User: The target is benzoylsuccinyl-CoA thiolase.

Target sequence: MTEATVPVLDGWFTLDGAAPHLIGTRCAACGTYYFPKLETFCRNPDCESSQFETVELSRRGRLWSFTNACYKPPEPYIAADPFVPYAIAAVELDREKMVVLGQVVDGVGVEDLKAGIEMELVLGTIADANLPEGKLTWKWKPVEGAGQ

Starting minibinder sequence: GYRYYSFSMELYGIKLDAIQELIERYAEIMAAQLGLTLARVEIRDVERDDDGVYEVDVDFYLYN

A model of the two together, with the target as the first chain:
Amino acid sequence: MTEATVPVLDGWFTLDGAAPHLIGTRCAACGTYYFPKLETFCRNPDCESSQFETVELSRRGRLWSFTNACYKPPEPYIAADPFVPYAIAAVELDREKMVVLGQVVDGVGVEDLKAGIEMELVLGTIADANLPEGKLTWKWKPVEGAGQ
Amino acid sequence: GYRYYSFSMELYGIKLDAIQELIERYAEIMAAQLGLTLARVEIRDVERDDDGVYEVDVDFYLYN
Repeated sequence: MTEATVPVLDGWFTLDGAAPHLIGTRCAACGTYYFPKLETFCRNPDCESSQFETVELSRRGRLWSFTNACYKPPEPYIAADPFVPYAIAAVELDREKMVVLGQVVDGVGVEDLKAGIEMELVLGTIADANLPEGKLTWKWKPVEGAGQ
Repeated sequence: GYRYYSFSMELYGIKLDAIQELIERYAEIMAAQLGLTLARVEIRDVERDDDGVYEVDVDFYLYN
């Protein structure tokens, strides 16, 4: 069994490799969505509910903002272990109108990204030495032909 | 225990007044991924280049 089959966060996303979903909550009173899950008190200032439904969030959204993580952790990195930058996407989900963060799939850097392009949720492995490397996580992938 | 993470990030397509919130949301996810509690996020430096890209130096303080 490899670390690629172990989710970095149990219960934050579904494990269906073909059609994964983030798992959030929705206020039963006002319908506000939350990710990560919120299960205590609704943060909508016009709402006083503490009742939430667990929901699978939609899988498509638009790239709202994106980041290039350009760092070399101070330890345990050794000069012979090359730093590999990766992109982080902030994606506004089409249905929920909520921005969620995630790594961009390997091989796609900031030079390949443009605000407004369509993104799809997929599963992949963490490739950041500051994080539990090799564990399964959610990632964002540009939909083929996006930005054409 | 206590952990301290320091790095820089290049931020695209974002306004200055949204940077703190975005960094804090990323820090919360990172803390959860590590099984740690986020104590504090500190932005040490913010620079903007001619293309509108922000380079941000950040420190995350996490508890075990």

Expert: Every structure and outcome here is a computational prediction, assessed at the binding interface, and none is a measurement.

User: Does the first step, Met9 to Thr with Arg25 to Ile, bring stronger binding than the starting design has?

Expert: No, predicted binding weakens. Met9, on the binder's first strand, rests against target Thr67, while Arg25, on its helix, hydrogen-bonds to the backbone of target Val99. The variant cannot be placed reliably, and neither edit can be blamed alone. The starting design remains the parent, the best so far, on which the next edit is made.

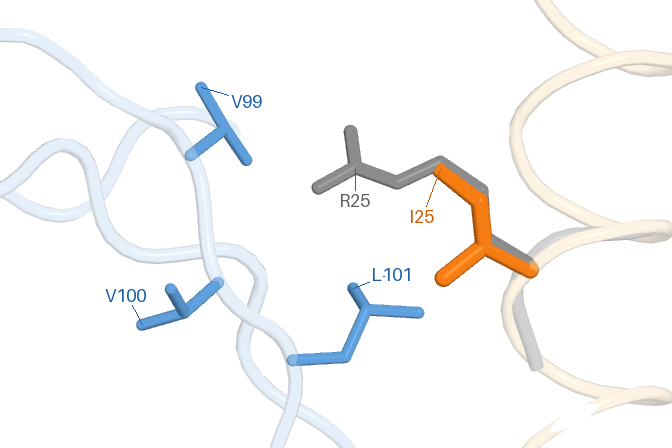
Arg25 to Ile is overlaid on the parent's pose, with the old side chain gray, the new one orange, and target Val99, Val100 and Leu101 blue. In every panel, a dashed line is a polar contact in that particular model; a bond that most other predictions lack is treated as absent in the text.

User: Is Glu10 to Thr neutral for binding?

Expert: No, it is predicted to be detrimental and is dropped. Binder Glu10 pairs backbone to backbone with target Asn68, makes a further hydrogen bond to it, and lies against target Cys70. The variant's pose is uncertain, but short, branched threonine may lack the reach for the side-chain contacts.

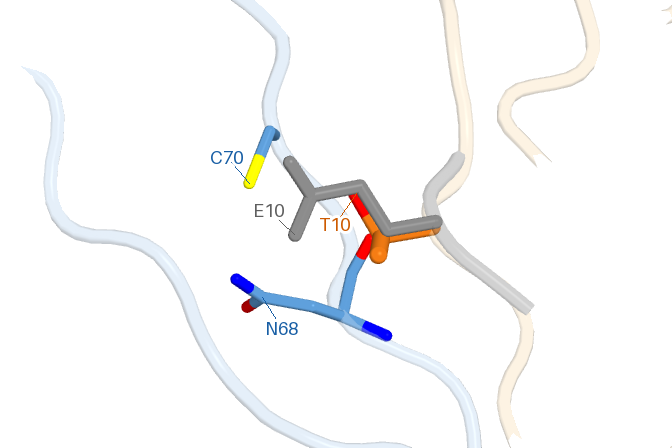
Glu10 to Thr is overlaid on the parent's pose beside target Asn68 and Cys70.

User: Does Arg25 to Val improve binding over the parent?

Expert: No, computed binding declines, so the parent stands. Valine's side chain cannot replace arginine's hydrogen bond to target Val99, and its branching suits helices poorly. Without a dependable pose, the cause stays open.

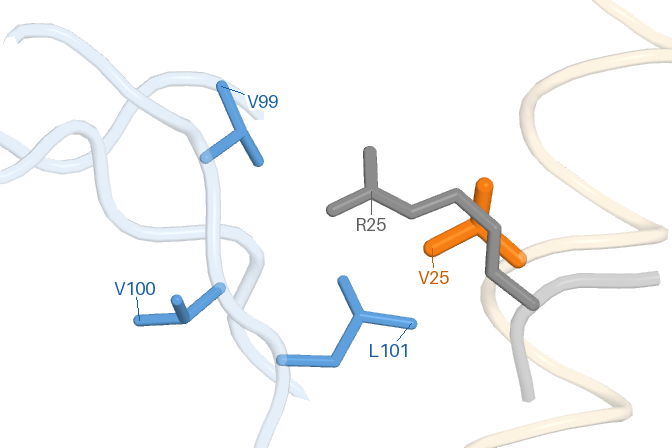
Arg25 to Val is shown near target Val99, Val100 and Leu101.

User: Would Glu10 to Tyr with Tyr26 to Ile tighten or loosen the grip?

Expert: Loosen it greatly, the prediction says, and both are discarded. In the parent, Glu10 holds target Asn68, while Tyr26 on the helix hydrogen-bonds to target Tyr86 and leans on Ile88. Disturbing strand and helix together may explain the loss, though no trustworthy arrangement emerges.

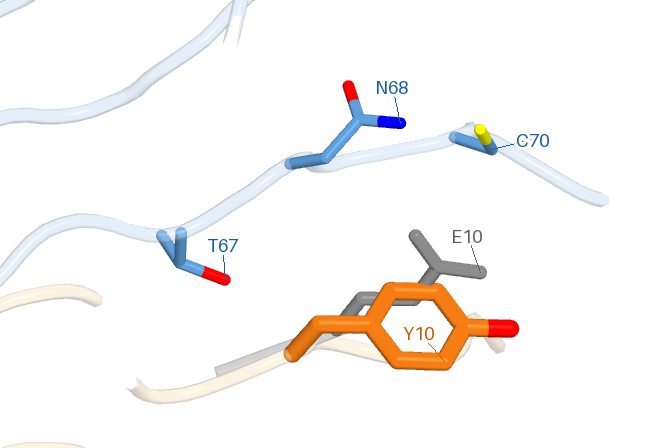
Glu10 to Tyr appears beside target Thr67, Asn68 and Cys70.

User: Does Ile14 to Thr reduce binding?

Expert: Yes, it reduces predicted binding, so Ile14 stays. This binder loop residue only grazes target Ser65, and the variant's placement is unclear, so the contacts do not explain the loss.

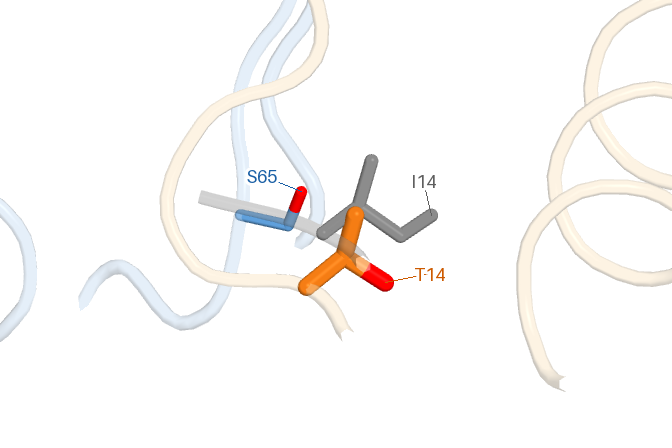
Ile14 to Thr is shown next to target Ser65.

User: With Tyr26 to Glu, would the complex be more or less stable?

Expert: Less stable, as modelled, and the edit is left out. It removes the ring that meets target Ile88 beside the hydrogen bond to Tyr86. A negative charge may be costly on this partly hydrophobic surface, although there is no reliable pose to check.

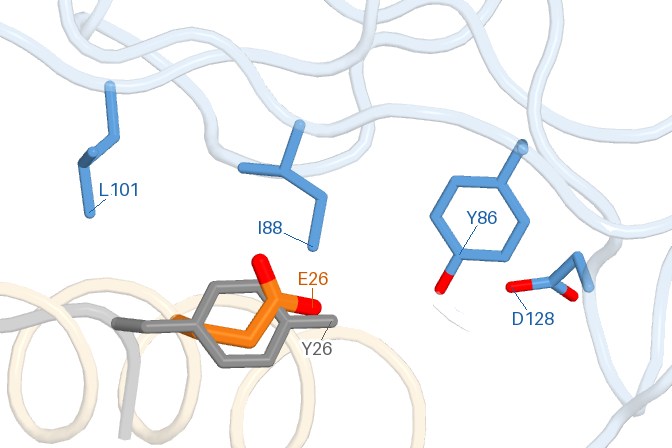
Tyr26 to Glu appears among target Tyr86, Ile88, Leu101 and Asp128.

User: Does Glu10 to Asp with Leu22 to Gly give stronger binding?

Expert: No, predicted binding weakens sharply, and the parent is kept. Aspartate has less reach toward target Asn68, while glycine removes the side chain that meets target Leu101 and can destabilize the binder's helix. Either could matter, and the variant's position is unresolved.

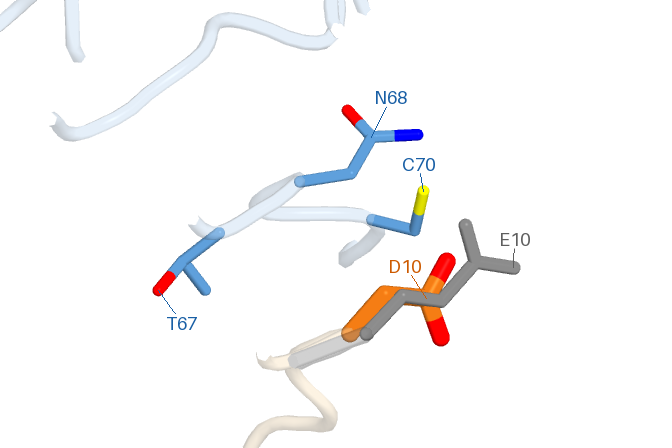
Glu10 to Asp is overlaid on the parent's pose near target Thr67, Asn68 and Cys70.

User: Is Ser8 to Tyr a neutral edit?

Expert: No, it brings a large predicted benefit and gives the new parent. Both residues make the same backbone hydrogen bond with target Cys70. The differences lie along the binder's strand: Tyr5, Ser6 and Met9 gain contact with target Tyr71, Lys72 and Ala69, respectively, while Glu10 and Leu11 lose their packing on target Asn68 and Thr67. Tyrosine favors strands more than serine does, so it may help this one settle against the target.

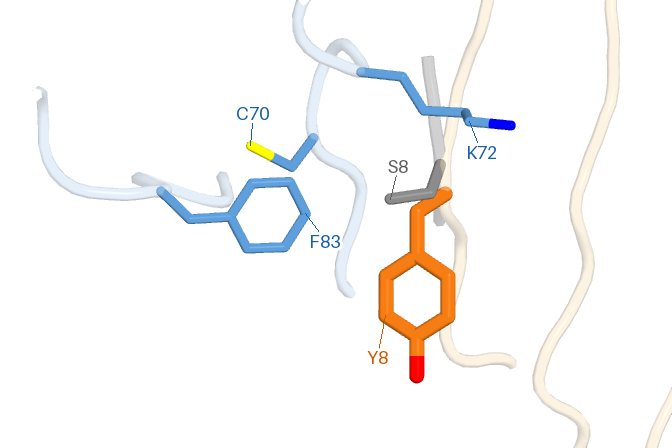
Ser8 to Tyr is shown with target Cys70, Lys72 and Phe83.

User: Compared with that parent, does Met30 to Tyr improve binding?

Expert: Yes, computed binding improves, and the edit is carried forward. On the binder's helix, Met30 touches target Tyr71 and Leu131. Tyrosine keeps the Leu131 contact and both touches and hydrogen-bonds to target Asp128. A ring tipped with a hydroxyl plausibly suits a site where a hydrophobic residue and an acid sit together.

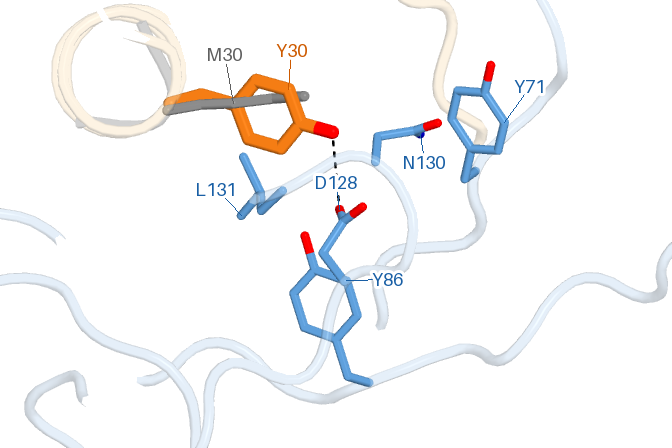
Met30 to Tyr appears among target Tyr71, Tyr86, Asp128, Asn130 and Leu131.

User: Would Leu16 to Arg with Gln33 to Met tighten or loosen the grip?

Expert: Tighten it, by prediction, and both join the parent. Binder position 16, on the helix, has no consistent target contact before or after. Met33 keeps glutamine's contacts with target Val8, Leu9 and Leu131 and exchanges Ile126 for Trp138. A flexible nonpolar chain seems a better match for this hydrophobic patch, but the step does not separate the two edits.

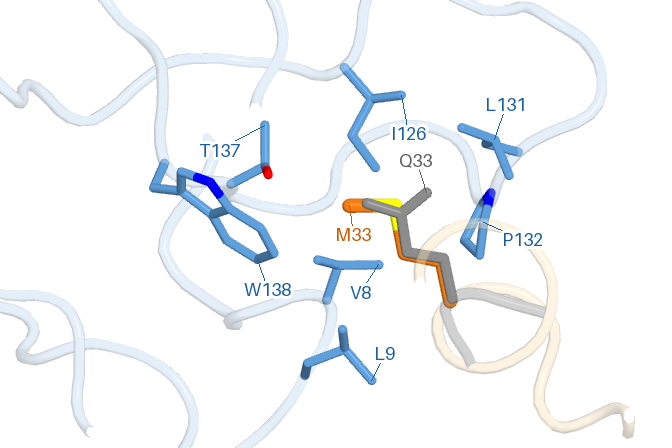
Gln33 to Met is shown with target residues including Val8, Leu9, Ile126, Leu131 and Trp138.

User: Does Ala32 to Met reduce binding?

Expert: No, predicted binding holds, and with no gain the parent keeps alanine. Either residue at this helix position rests on target Leu9 and Trp12, so the extra length finds no new partner.

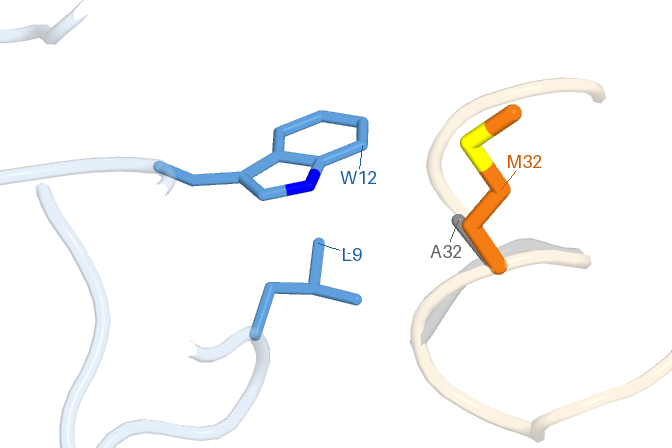
Ala32 to Met appears beside target Leu9 and Trp12.

User: If Leu22 to His goes in, is the complex more or less stable?

Expert: About equally stable in the model, so Leu22 stays. Histidine still lies against target Leu101, and binder Ile14 and Arg25 gain contact with target Ser65 and Leu101, respectively. The ring apparently supplies enough bulk to stand in for leucine.

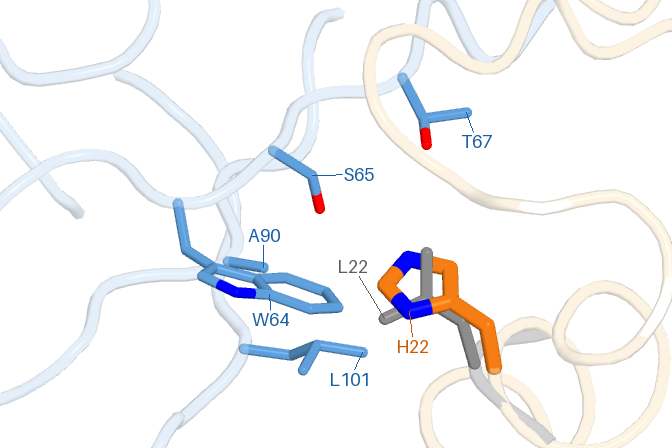
Leu22 to His is shown among target Trp64, Ser65, Thr67, Ala90 and Leu101.

User: Does Tyr26 to Gln bring stronger binding?

Expert: No, computed binding matches the parent, which is retained. Glutamine trades the hydrogen bond to target Tyr86 for one to Thr67, keeps touching target Ile88 and reaches Leu101. The ring therefore seems dispensable here. Glutamate's loss at this position may reflect its charge, though that step starts from a different parent.

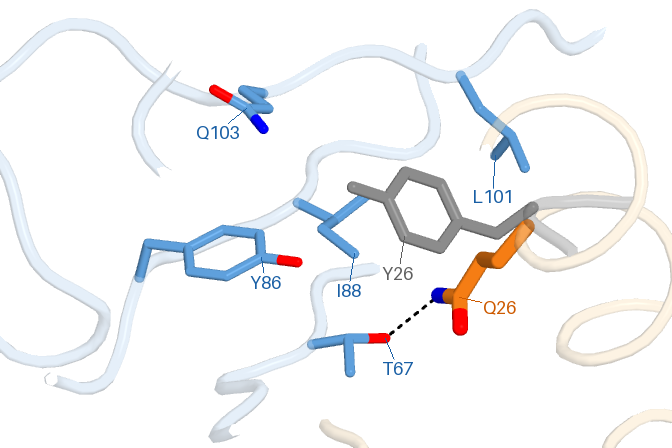
Tyr26 to Gln appears with target Thr67, Tyr86, Ile88, Leu101 and Gln103.

User: Is Tyr5 to Gln with Leu34 to Phe neutral?

Expert: No, the pair is predicted to be detrimental and is set aside. Binder position 5 shifts from target Asn130 to Tyr71, while Phe34 touches target Leu131 as leucine does. The binder's strand loses packing on target Asn68, Ala69 and Cys70, though binder Asp57 gains a salt bridge to target Lys72. The same strand losses accompany the neutral Tyr26 to Gln, so they do not settle the cause.

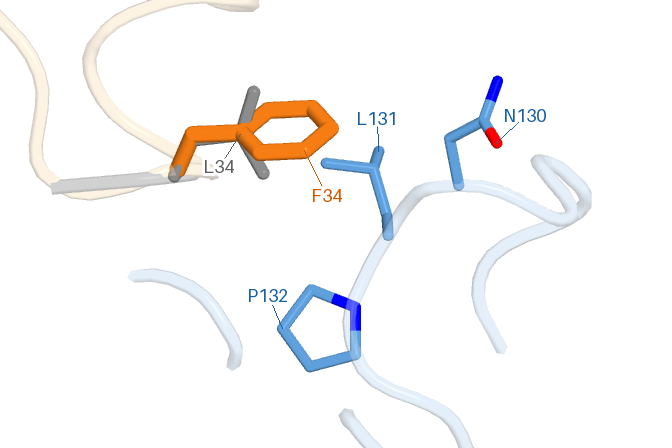
Leu34 to Phe is shown near target Asn130, Leu131 and Pro132.

User: Does Tyr30 to Asn improve on the parent's binding?

Expert: No, modelled binding declines, and Tyr30 stays. Asparagine still touches target Leu131 but loses both the hydrogen bond and the packing with target Asp128. Methionine also lacks these contacts and also trails tyrosine, which suggests that reaching this acid matters.

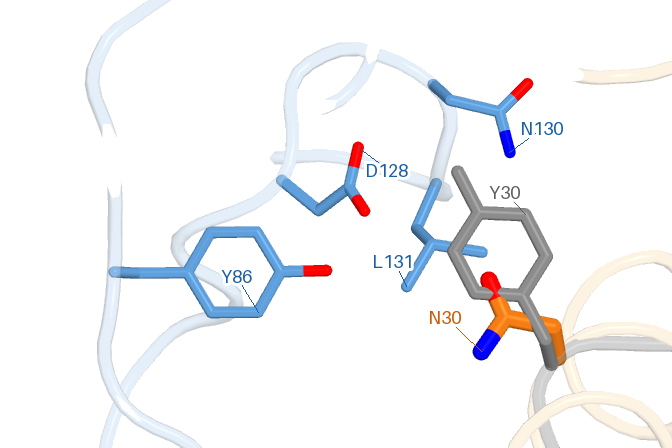
Tyr30 to Asn appears among target Tyr86, Asp128, Asn130 and Leu131.

User: Would Leu11 to Ile tighten or loosen the grip?

Expert: Likely neither, according to the prediction, so the parent is unchanged. Both side chains sit against target Thr67 from the binder's strand, and their similar size and hydrophobicity probably make them interchangeable.

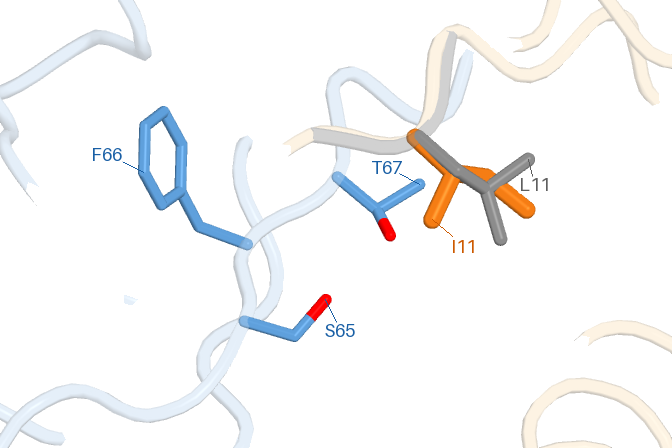
Leu11 to Ile is shown beside target Ser65, Phe66 and Thr67.

User: Does Glu10 to Gln reduce binding?

Expert: No, binding is expected to hold, and the parent keeps Glu10. Glutamine preserves the hydrogen bonding with target Asn68, including the backbone pairing, though it no longer packs there. Set beside the earlier threonine result, this suggests that reach and a polar tip matter more than charge.

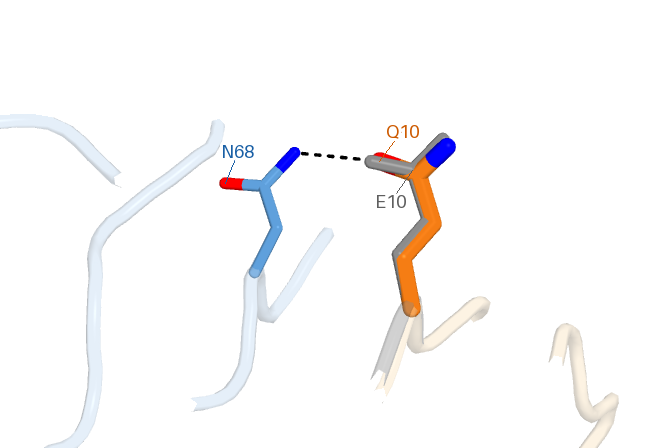
Glu10 to Gln appears next to target Asn68.

User: With Arg25 to Lys, would the complex be more or less stable?

Expert: About equally stable, as computed, and Arg25 stays. Lysine gives up the hydrogen bond to target Val99 and only brushes Leu101, so that bond looks optional in this parent. Valine's earlier loss may instead reflect its short, branched shape or lack of charge.

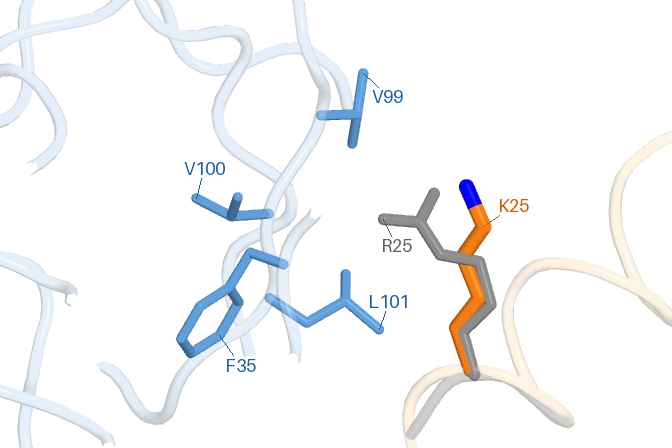
Arg25 to Lys is shown with target Phe35, Val99, Val100 and Leu101.

User: Does Met9 to Lys with Met33 to Trp produce stronger binding?

Expert: No, predicted binding is far weaker, and neither is kept. Binder Met9 nestles against target Thr67 and Ala69, which lysine only skims. Trp33 retains methionine's partners and adds target Gln103 and Ile126, while binder Ser6 loses its backbone hydrogen bond with target Lys72. A charge within the strand interface, crowding by tryptophan, or both could be responsible.

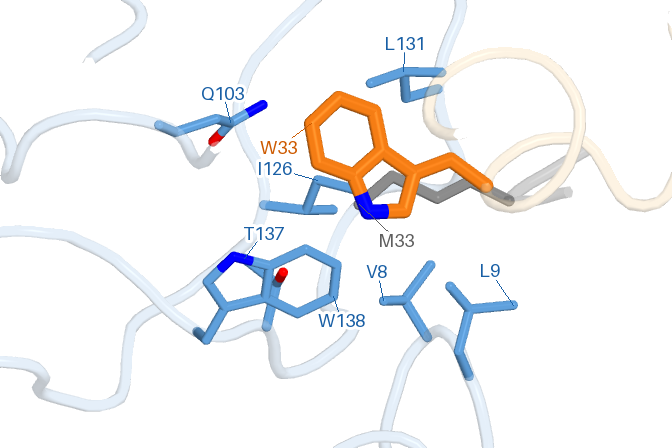
Met33 to Trp appears with target residues including Val8, Leu9, Gln103, Ile126, Leu131 and Trp138.

User: Which design is best overall, and what does this target want from a binder?

Expert: The best carries Ser8 to Tyr, Leu16 to Arg, Met30 to Tyr and Gln33 to Met. It is predicted to bind far better than the starting design, with a confidently modelled interface.

Its sequence is: GYRYYSFYMELYGIKRDAIQELIERYAEIYAAMLGLTLARVEIRDVERDDDGVYEVDVDFYLYN

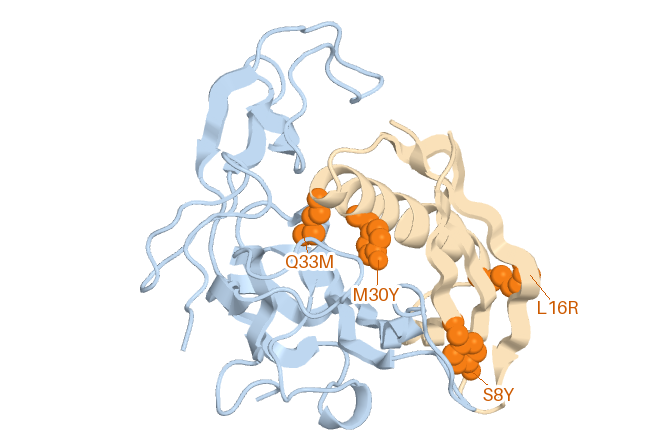
The whole final complex shows the target pale blue, the binder pale orange, and the side chains that differ from the start as orange spheres.

The predictions favor a binder strand whose positions 6, 8, 10 and 12 pair through the backbone with target Lys72, Cys70, Asn68 and Phe66. On that strand they prefer tyrosine to serine at 8, favor a long polar residue at 10, and accept leucine or isoleucine at 11. Met9 is worth keeping, although it is only replaced in paired edits, and isoleucine beats threonine at loop position 14.

On the binder's helix, they favor Tyr30 spanning target Asp128 and Leu131. Met33, which arrives together with Arg16, meets the hydrophobic patch of target Val8, Leu9, Leu131 and Trp138. There is latitude for leucine or histidine at 22, arginine or lysine at 25, tyrosine or glutamine at 26, and alanine or methionine at 32.

The predictions argue against threonine at binder positions 10 and 14, valine at 25, glutamate at 26 and asparagine at 30. Lysine at 9, glycine at 22, isoleucine at 26, tryptophan at 33, and aspartate or tyrosine at 10 also call for caution, though their large predicted losses all come from paired edits.